User: The target is the YvlB N-terminal domain-containing protein from Thermotoga sp., and the starting design is an 88-residue minibinder.

Target: MKNEEIMKILKMIEDHKISAQEGMELIDSLEMQKEKKENVKKVLKIMVFDKQKSQRAADITIPFKLATLAFKFIPQDALKEMDKEGMSREDLLEMLKSTEIPDLLKVDTDQYHVEISIERV

Starting design: SINLSKRQQKLLLIIILFIAIKVQKEQKKLLGKAAKEIEKKEKKIAELLKEMPKGEVKNEEEEKKFDELADKIINYAPEIIIILNKLN

The predicted pose of the binder on its target:
């Protein structure tokens, strides 16, 4: 049942975070996924490992289409810097939409190890 | 696989962590201590973003400043995600 995802889209419209047209495009995309034989749902996965405690501190799964909506609320300075590095906002979205990326990012900080992937479920 | 420069990798990580924070905040009811702690960390992230070199990063000094600020942001953003993850 996709009601939870649709409700989140409707809430974003209600909160004026996206237009009604943008919301309709997302709902249409959910229906097209339902038509595919593989019936694959794309998700953004984020794992945070706490190095000091030697344990997983977070393991988050986000519907990919919801993540693309949230893309509009990212600080534009970061998106602008990525554009200057040779990848525009549209290029970035297209790259993320068109592929499965099981090892998109693996980054270490002093305190955390973070892994990002885009997977089909 | 995706061939991204180190700078592209850090920018992409910041973008993705911000997406995750935004989505999780919309899905969760933030009250009390958790809300205040997240707001404090978000303010620090906002300050760090303002200090990042604007425009073209063309010299080694500005590249090092970018890396330092990005590393600080990448330390704060996972902490917000951990707080949000516990609110299930």
């Amino acid at each position: 049942m996709k009601n939870e995802e649709i409700m989140k889209i409707l809430k974003m419209i209600e909160d004026h975070k996206i237009s009604a047209q943008e919301g309709m495009e997302l709902i249409d995309s959910l229906e097209m996924q339902k038509e595919k034989k593989e019936n694959v749902k794309k998700v953004l996965k984020i794992m945070v490992f706490d190095k000091q405690k030697s344990q997983r501190a977070a393991d988050i799964t986000i519907p990919f289409k919801l993540a693309t909506l949230a893309f509009k609320f990212i600080p534009q300075d970061a998106l602008k810097e990525m554009d200057k590095e040779g990848m525009s906002r549209e290029d970035l979205l297209e790259m993320l939409k068109s592929t499965e990326i099981p090892d998109l990012l693996k980054v270490d900080t002093d305190q955390y190890h973070v892994e990002i992937s885009i997977e089909r479920v | 696989s995706i061939n991204l420069s180190k700078r592209q990798q850090k920018l992409l990580l910041i973008i993705i962590l911000f997406i995750a924070i935004k989505v999780q905040k919309e899905q969760k009811k933030l009250l009390g201590k958790a809300a205040k702690e997240i707001e404090k960390k978000e303010k620090k992230i906002a300050e760090l973003l303002k200090e990042m070199p604007k425009g073209e990063v063309k010299n080694e000094e500005e590249e090092k400043k970018f890396d330092e600020l990005a590393d600080k942001i990448i330390n704060y953003a996972p902490e917000i995600i951990i707080i949000l993850n516990k609110l299930n």

How does the design sit?

Advisor: The complexes described here are models, so every binding outcome is a prediction rather than a measurement. The binder's first helix lies between the target's helices and strands. Its Leu12, Leu13 and Ile16 face strand residues such as target Leu105 and Ile116, while its Ile15 and Ile19 meet target Ile74. The second helix reaches target Pro75, and the third covers target Val48, Ile60 and Tyr112. Each trial changes the best binder so far, called the parent.

User: Binder Asn75, in the third helix, hydrogen-bonds to target Thr109. Does N75S make a better or a worse binder?

Advisor: Neither; predicted binding stays comparable, and the parent is kept. The shorter serine finds no steady partner, which suggests that this hydrogen bond is dispensable here.

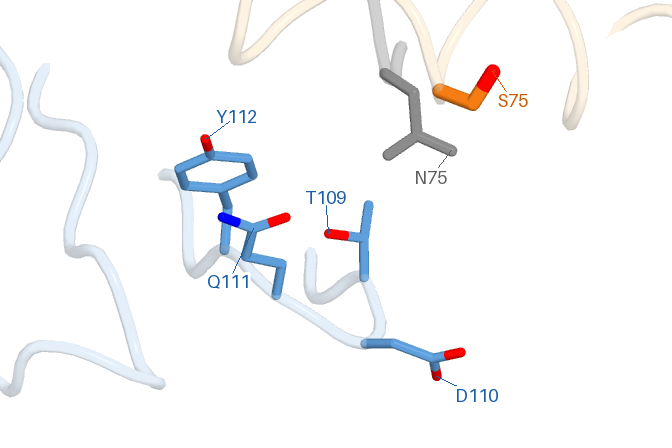
N75S near target Thr109, Asp110, Gln111 and Tyr112, with the old side chain gray, the new one orange and target residues blue. Here and below, any dashes link polar atoms that lie close in one sampled model; some don't hold up in repeat predictions, and the text doesn't count them.

User: Binder Leu12 rests on target Leu104 and Leu105, binder Ile15 on target Ile74 and Met82, and binder Leu49 on target Pro75. Are L12M, I15F and L49A together likely to hurt the interaction?

Advisor: Yes, they are predicted to hurt it badly. Met12 adds target Leu92 and Met95, and Phe15 adds target Ala78, but Ala49 loses hold of the target. Crowding or lost packing could be responsible, and no single change can be blamed.

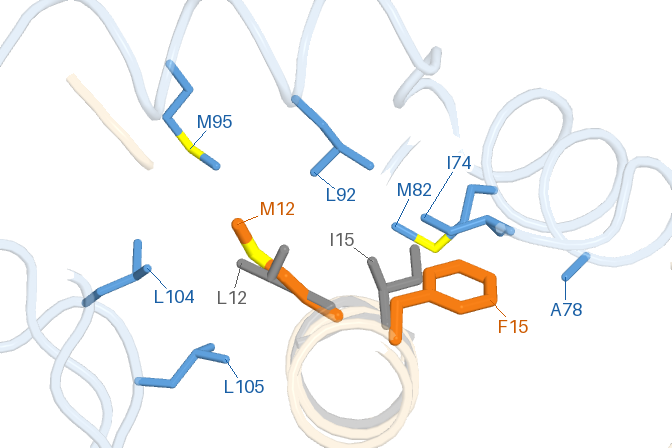
L12M and I15F among target Ile74, Ala78, Met82, Leu92, Met95, Leu104 and Leu105.

User: Binder Gln24, in the first helix, lies against target Ile60. Which binds more tightly, the Q24L variant or the parent?

Advisor: The variant, by a large predicted margin, so it becomes the parent. Leu24 only grazes Ile60, while binder Asn75 gains a hydrogen bond to target Asp110. Removing a polar amide from a hydrophobic surface may help, though the direct contacts hardly explain so large a gain.

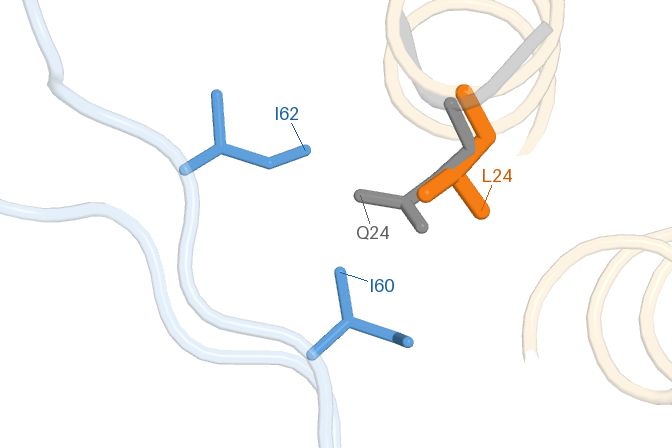
Q24L beside target Ile60 and Ile62.

User: Binder Ile19 nestles against target Ala67, Phe71 and Ile74. Is I19Y better or worse?

Advisor: It is a worse binder in the prediction. Tyr19 meets different target residues, including Leu44, Ile62 and Phe64, and hydrogen-bonds to the backbone of target Pro63 and Lys65. Binder Ile15, Ile16 and Val23 each lose a partner, suggesting that the large ring disturbs the fit.

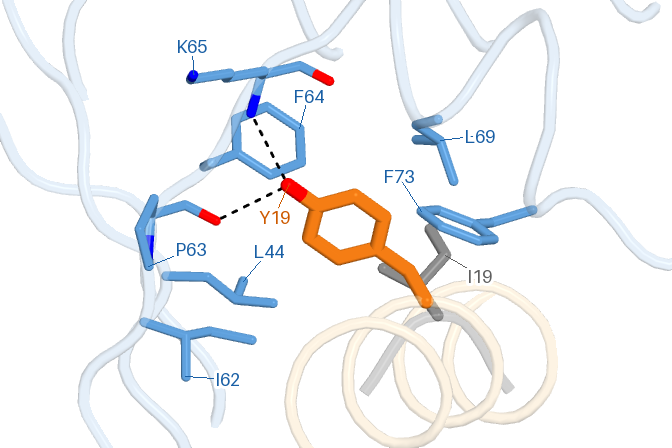
I19Y with target Leu44, Ile62, Pro63, Phe64, Lys65, Leu69 and Phe73.

User: Binder Pro53 skims target Glu81, binder Pro78 sits on target Val48 and Tyr112, and binder Asn85 now touches target Ile60. Would P53S, P78V and N85H hurt?

Advisor: No, they are predicted to help, and all three join Q24L in the parent. Ser53 makes a backbone hydrogen bond to target Lys84, Val78 keeps the proline's partners, and His85 covers target Ala58 as well as Ile60. Replacing prolines may also ease the helices, but the credit belongs to the set.

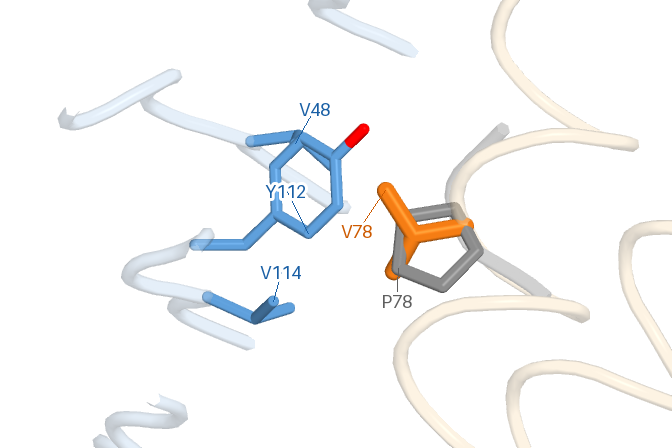
P78V beside target Val48, Tyr112 and Val114.

User: Binder Met52, in the second helix, leans on target Glu81. Which binds more tightly, M52D or the parent?

Advisor: The parent is expected to. Asp52 still touches Glu81, but brings a negative charge next to it, so repulsion is a likely cause.

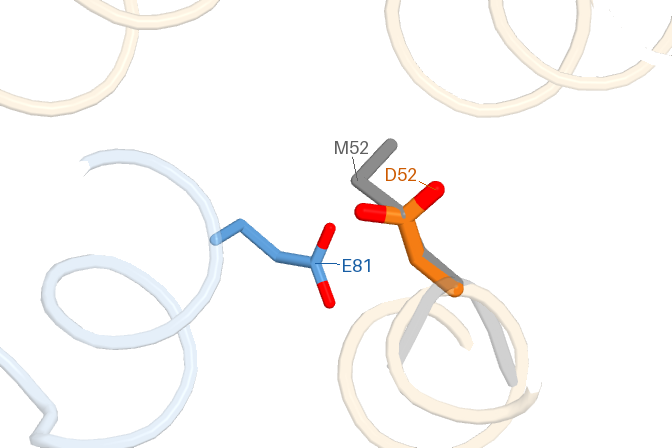
M52D next to target Glu81.

User: Binder Ser5 has no steady partner, binder Ser53 bonds through its backbone to target Lys84, and binder Ile81 brushes target Ala58 and Ile60. Do S5N, S53D and I81T make it better or worse?

Advisor: Neither; predicted binding is similar, so the parent stays. Asp53 forms salt bridges with target Lys80 and Lys84, perhaps offset by the nearby target Glu81. Asn5 and Thr81 make only glancing contact.

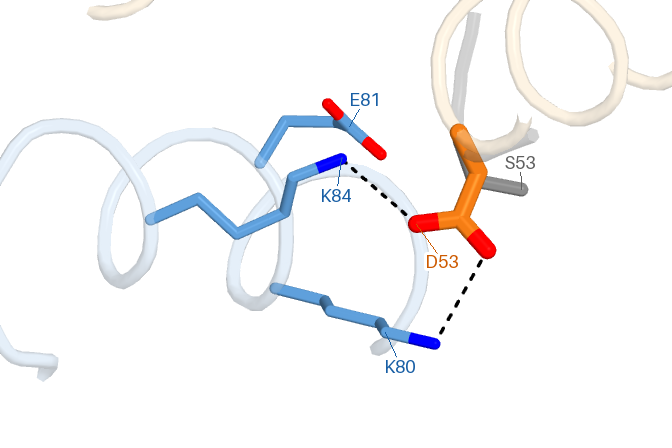
S53D with target Lys80, Glu81 and Lys84.

User: Binder Ile82, in the third helix, packs against target Ala57 and Tyr112. Is I82Q likely to hurt?

Advisor: Yes, predicted binding weakens. Gln82 keeps Ala57 and hydrogen-bonds to Tyr112, while binder Glu79 loses that tyrosine. The polar bond seems a poor substitute for isoleucine's nonpolar fit.

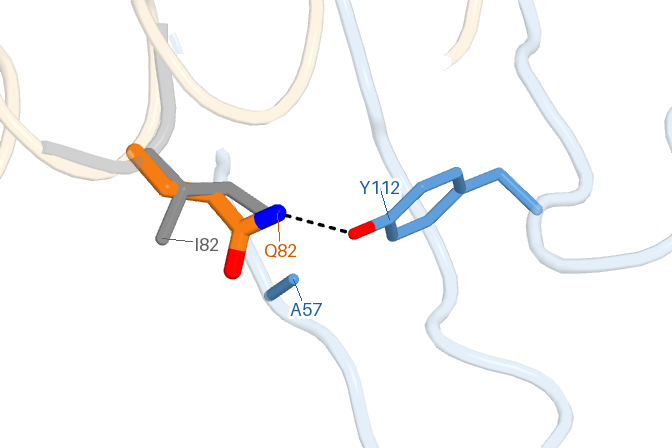
I82Q beside target Ala57 and Tyr112.

User: Binder Val23 touches target Ile62 and Leu66, and binder Glu79 and Ile82 both touch target Tyr112. How does the variant with V23I, E79Q and I82F compare?

Advisor: The parent is predicted to bind more tightly. Ile23 adds target Ala67 and Ala70, and Phe82 adds target Val48 and Ala58, but Gln79 barely reaches Tyr112 and binder Val78 loses Val48. The extra bulk may displace neighbors, though the changes cannot be separated.

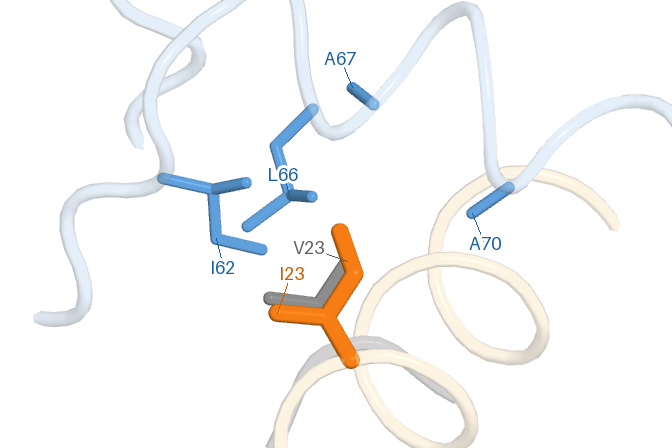
V23I among target Ile62, Leu66, Ala67 and Ala70.

User: Binder Gln8 touches target Met82 and hydrogen-bonds to the backbone of target Glu85. Binder Met52 meets target Glu81, and binder Ser53 bonds to target Lys84. Better or worse with Q8M, M52N and S53N?

Advisor: Worse, by prediction. Met8 gains packing but loses the hydrogen bond, Asn52 scarcely meets Glu81, and Asn53 trades Lys84 for the backbone of target Asp77. Any of these losses could contribute.

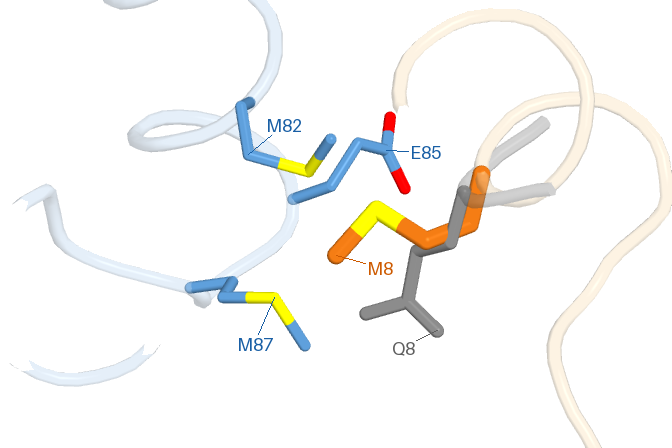
Q8M with target Met82, Glu85 and Met87.

User: Binder Ser1 grazes target Asp103 and Leu104. Binder Leu13 lies on target Leu105, Val107, Val114 and Ile116, and binder His85 on target Ala58 and Ile60. Would S1M, L13T and H85K hurt?

Advisor: Yes, they are expected to weaken binding. Met1 settles against Asp103, Lys85 loses Ala58, and Thr13 hardly reaches the leucine's partners. A small polar residue probably underfills that hydrophobic patch, although L13T is not tested alone.

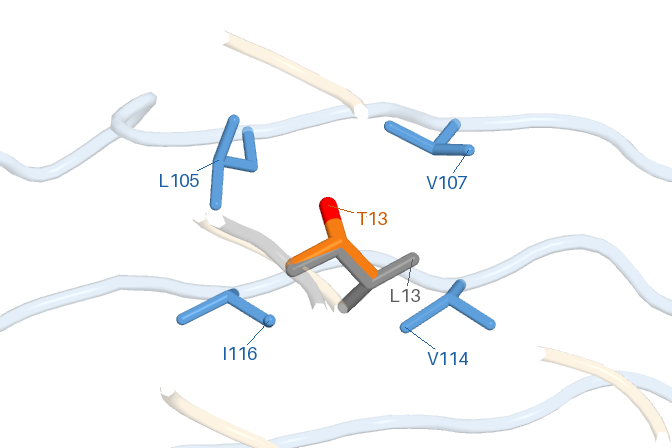
L13T facing target Leu105, Val107, Val114 and Ile116.

User: Binder Phe18, in the first helix, rests on target Pro75. Which binds more tightly, F18Q or the parent?

Advisor: Neither; they look equivalent in the models, and the parent remains. Gln18 touches target Ile74 instead, and binder Ile15 shifts toward target Phe71, Ala78 and Leu79. The aromatic ring appears unnecessary.

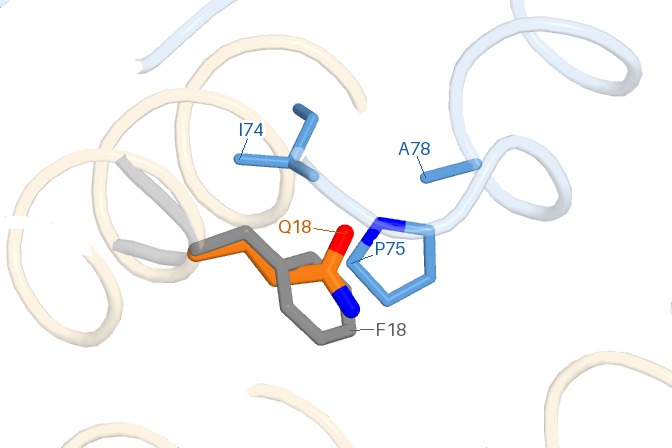
F18Q near target Ile74, Pro75 and Ala78.

User: Binder Ser5, in the opening loop, has no lasting target contact. Is S5Y better or worse?

Advisor: Predicted binding is comparable, so it is not kept. Tyr5 finds no lasting contact either, which probably explains why its size matters little.

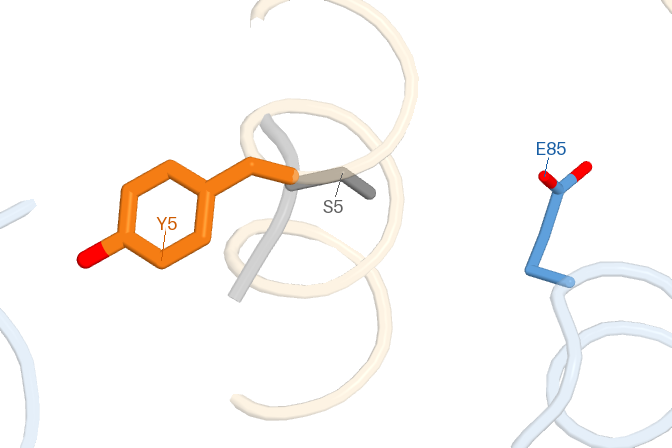
S5Y with target Glu85.

User: Binder Leu4 brushes target Met87, binder Leu49 now sits on target Ala78, and binder Asp71 on target Thr109. Are L4K, L49F and D71Y likely to hurt?

Advisor: No, the predicted interaction stays about the same, as does the parent. Lys4 meets target Glu85, Phe49 adds target Asp77 and Glu81, and Tyr71 adds target Val107. Binder Ile2 and Leu11 each lose a partner, so gains and losses may cancel.

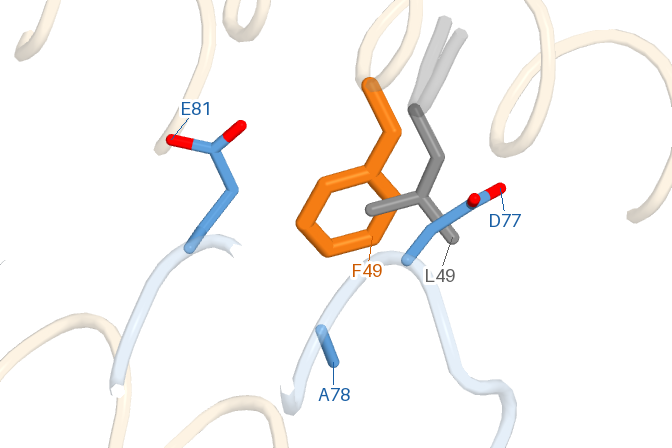
L49F against target Asp77, Ala78 and Glu81.

User: Binder Gln8 engages target Met82 and the Glu85 backbone, binder Lys10 skims target Val107, and binder Lys22 lies on target Ala70 and Phe73. Which binds more tightly, the parent or a variant with Q8D, K10P and K22D?

Advisor: The prediction favors the parent. Asp8 loses the hydrogen bond and puts a like charge beside Glu85, Pro10 has no steady contact, and Asp22 falls mostly short of the lysine's partners. Repulsion, lost packing and a proline within the helix are all plausible causes.

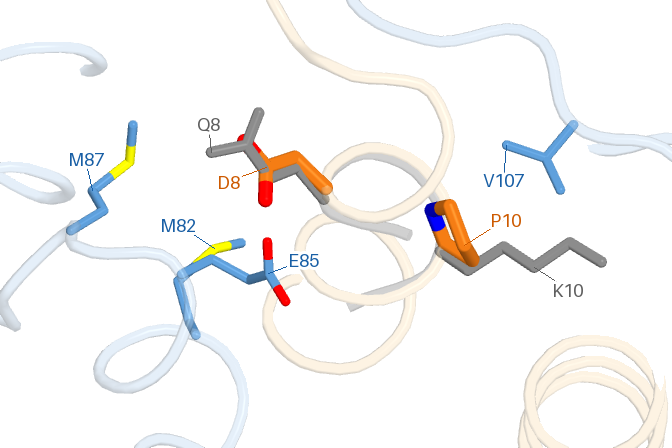
Q8D and K10P with target Met82, Glu85, Met87 and Val107.

User: The parent still has Phe18 against target Pro75. Does F18I make a better or a worse binder?

Advisor: Neither; it is predicted to be comparable and is not carried forward. Ile18 keeps the Pro75 contact. Together with F18Q, this suggests a tolerant position.

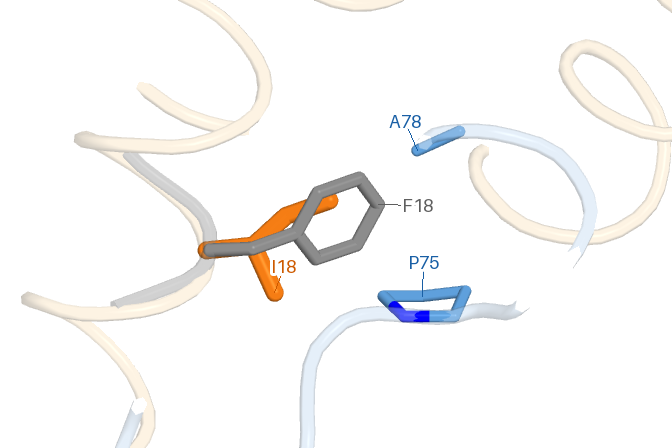
F18I near target Pro75 and Ala78.

User: Binder Gln27, in the first helix, only just touches target Leu66. Would Q27M hurt?

Advisor: Yes, predicted binding drops sharply. Met27 touches Leu66 just as lightly, so the contacts do not explain the drop.

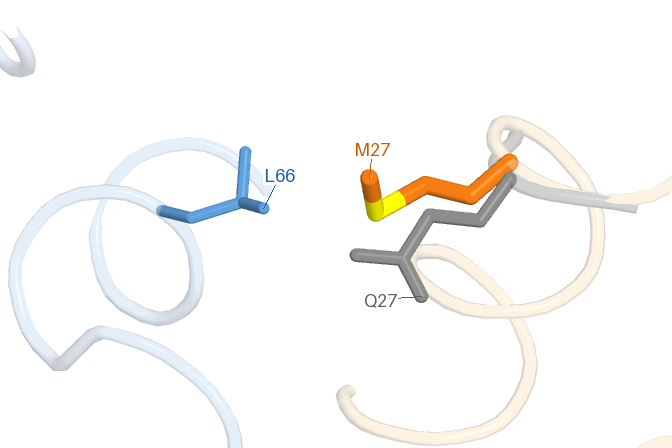
Q27M near target Leu66, with the old binder laid onto the new pose.

User: Binder Val78 packs against target Val48 and Tyr112. Which binds more tightly, V78K or the parent?

Advisor: The parent, by a wide predicted margin. Lys78 hydrogen-bonds to target Thr109 and touches target Tyr112 and Val114, but leaves Val48. Binder Asp71, Ile74 and Asn75 also lose contacts with the target's Thr109 and Asp110. A long, charged side chain probably fits poorly where compact proline or valine sits.

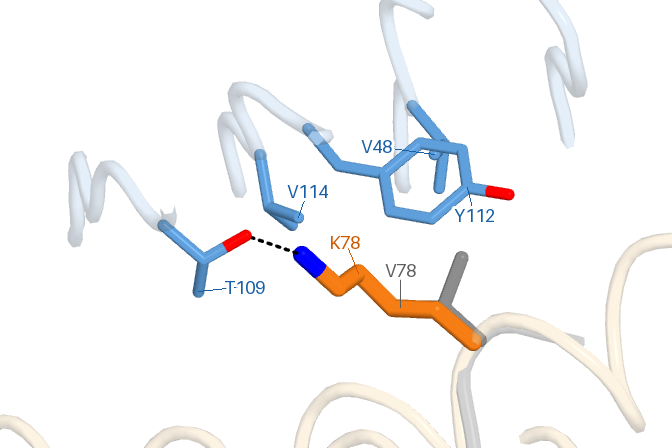
V78K among target Val48, Thr109, Tyr112 and Val114.

User: Which design is best overall?

Advisor: The one carrying Q24L, P53S, P78V and N85H. It is predicted to bind far better than the start, with a confidently modelled interface.

Final design: SINLSKRQQKLLLIIILFIAIKVLKEQKKLLGKAAKEIEKKEKKIAELLKEMSKGEVKNEEEEKKFDELADKIINYAVEIIIILHKLN

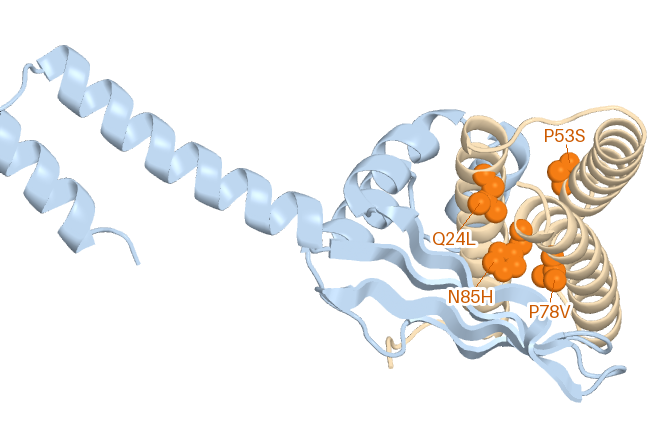
The final complex, with the target pale blue, the binder pale orange and side chains that differ from the start as orange spheres.

User: What does this target want from a binder?

Advisor: The predictions favor a close hydrophobic fit from medium-sized side chains. In the binder's first helix, Leu12, Leu13, Ile15, Ile16, Ile19 and Val23 line the interface, and leucine at 24 beats glutamine near target Ile60. In its third helix, compact, nonpolar Val78 and Ile82 suit the surface around target Tyr112, with His85 nearby as part of a favorable set.

Among the other binder positions, the predictions favor keeping Gln27 and Met52 and, less certainly, Gln8. Positions 5 and 18 tolerate the substitutions tried, as does 75 in the starting design.

They disfavor tyrosine at binder position 19, lysine at 78, glutamine at 82, methionine at 27 and aspartate at 52, beside target Glu81. Extra contacts, hydrogen bonds or salt bridges do not by themselves improve predicted binding, especially when they displace existing hydrophobic packing.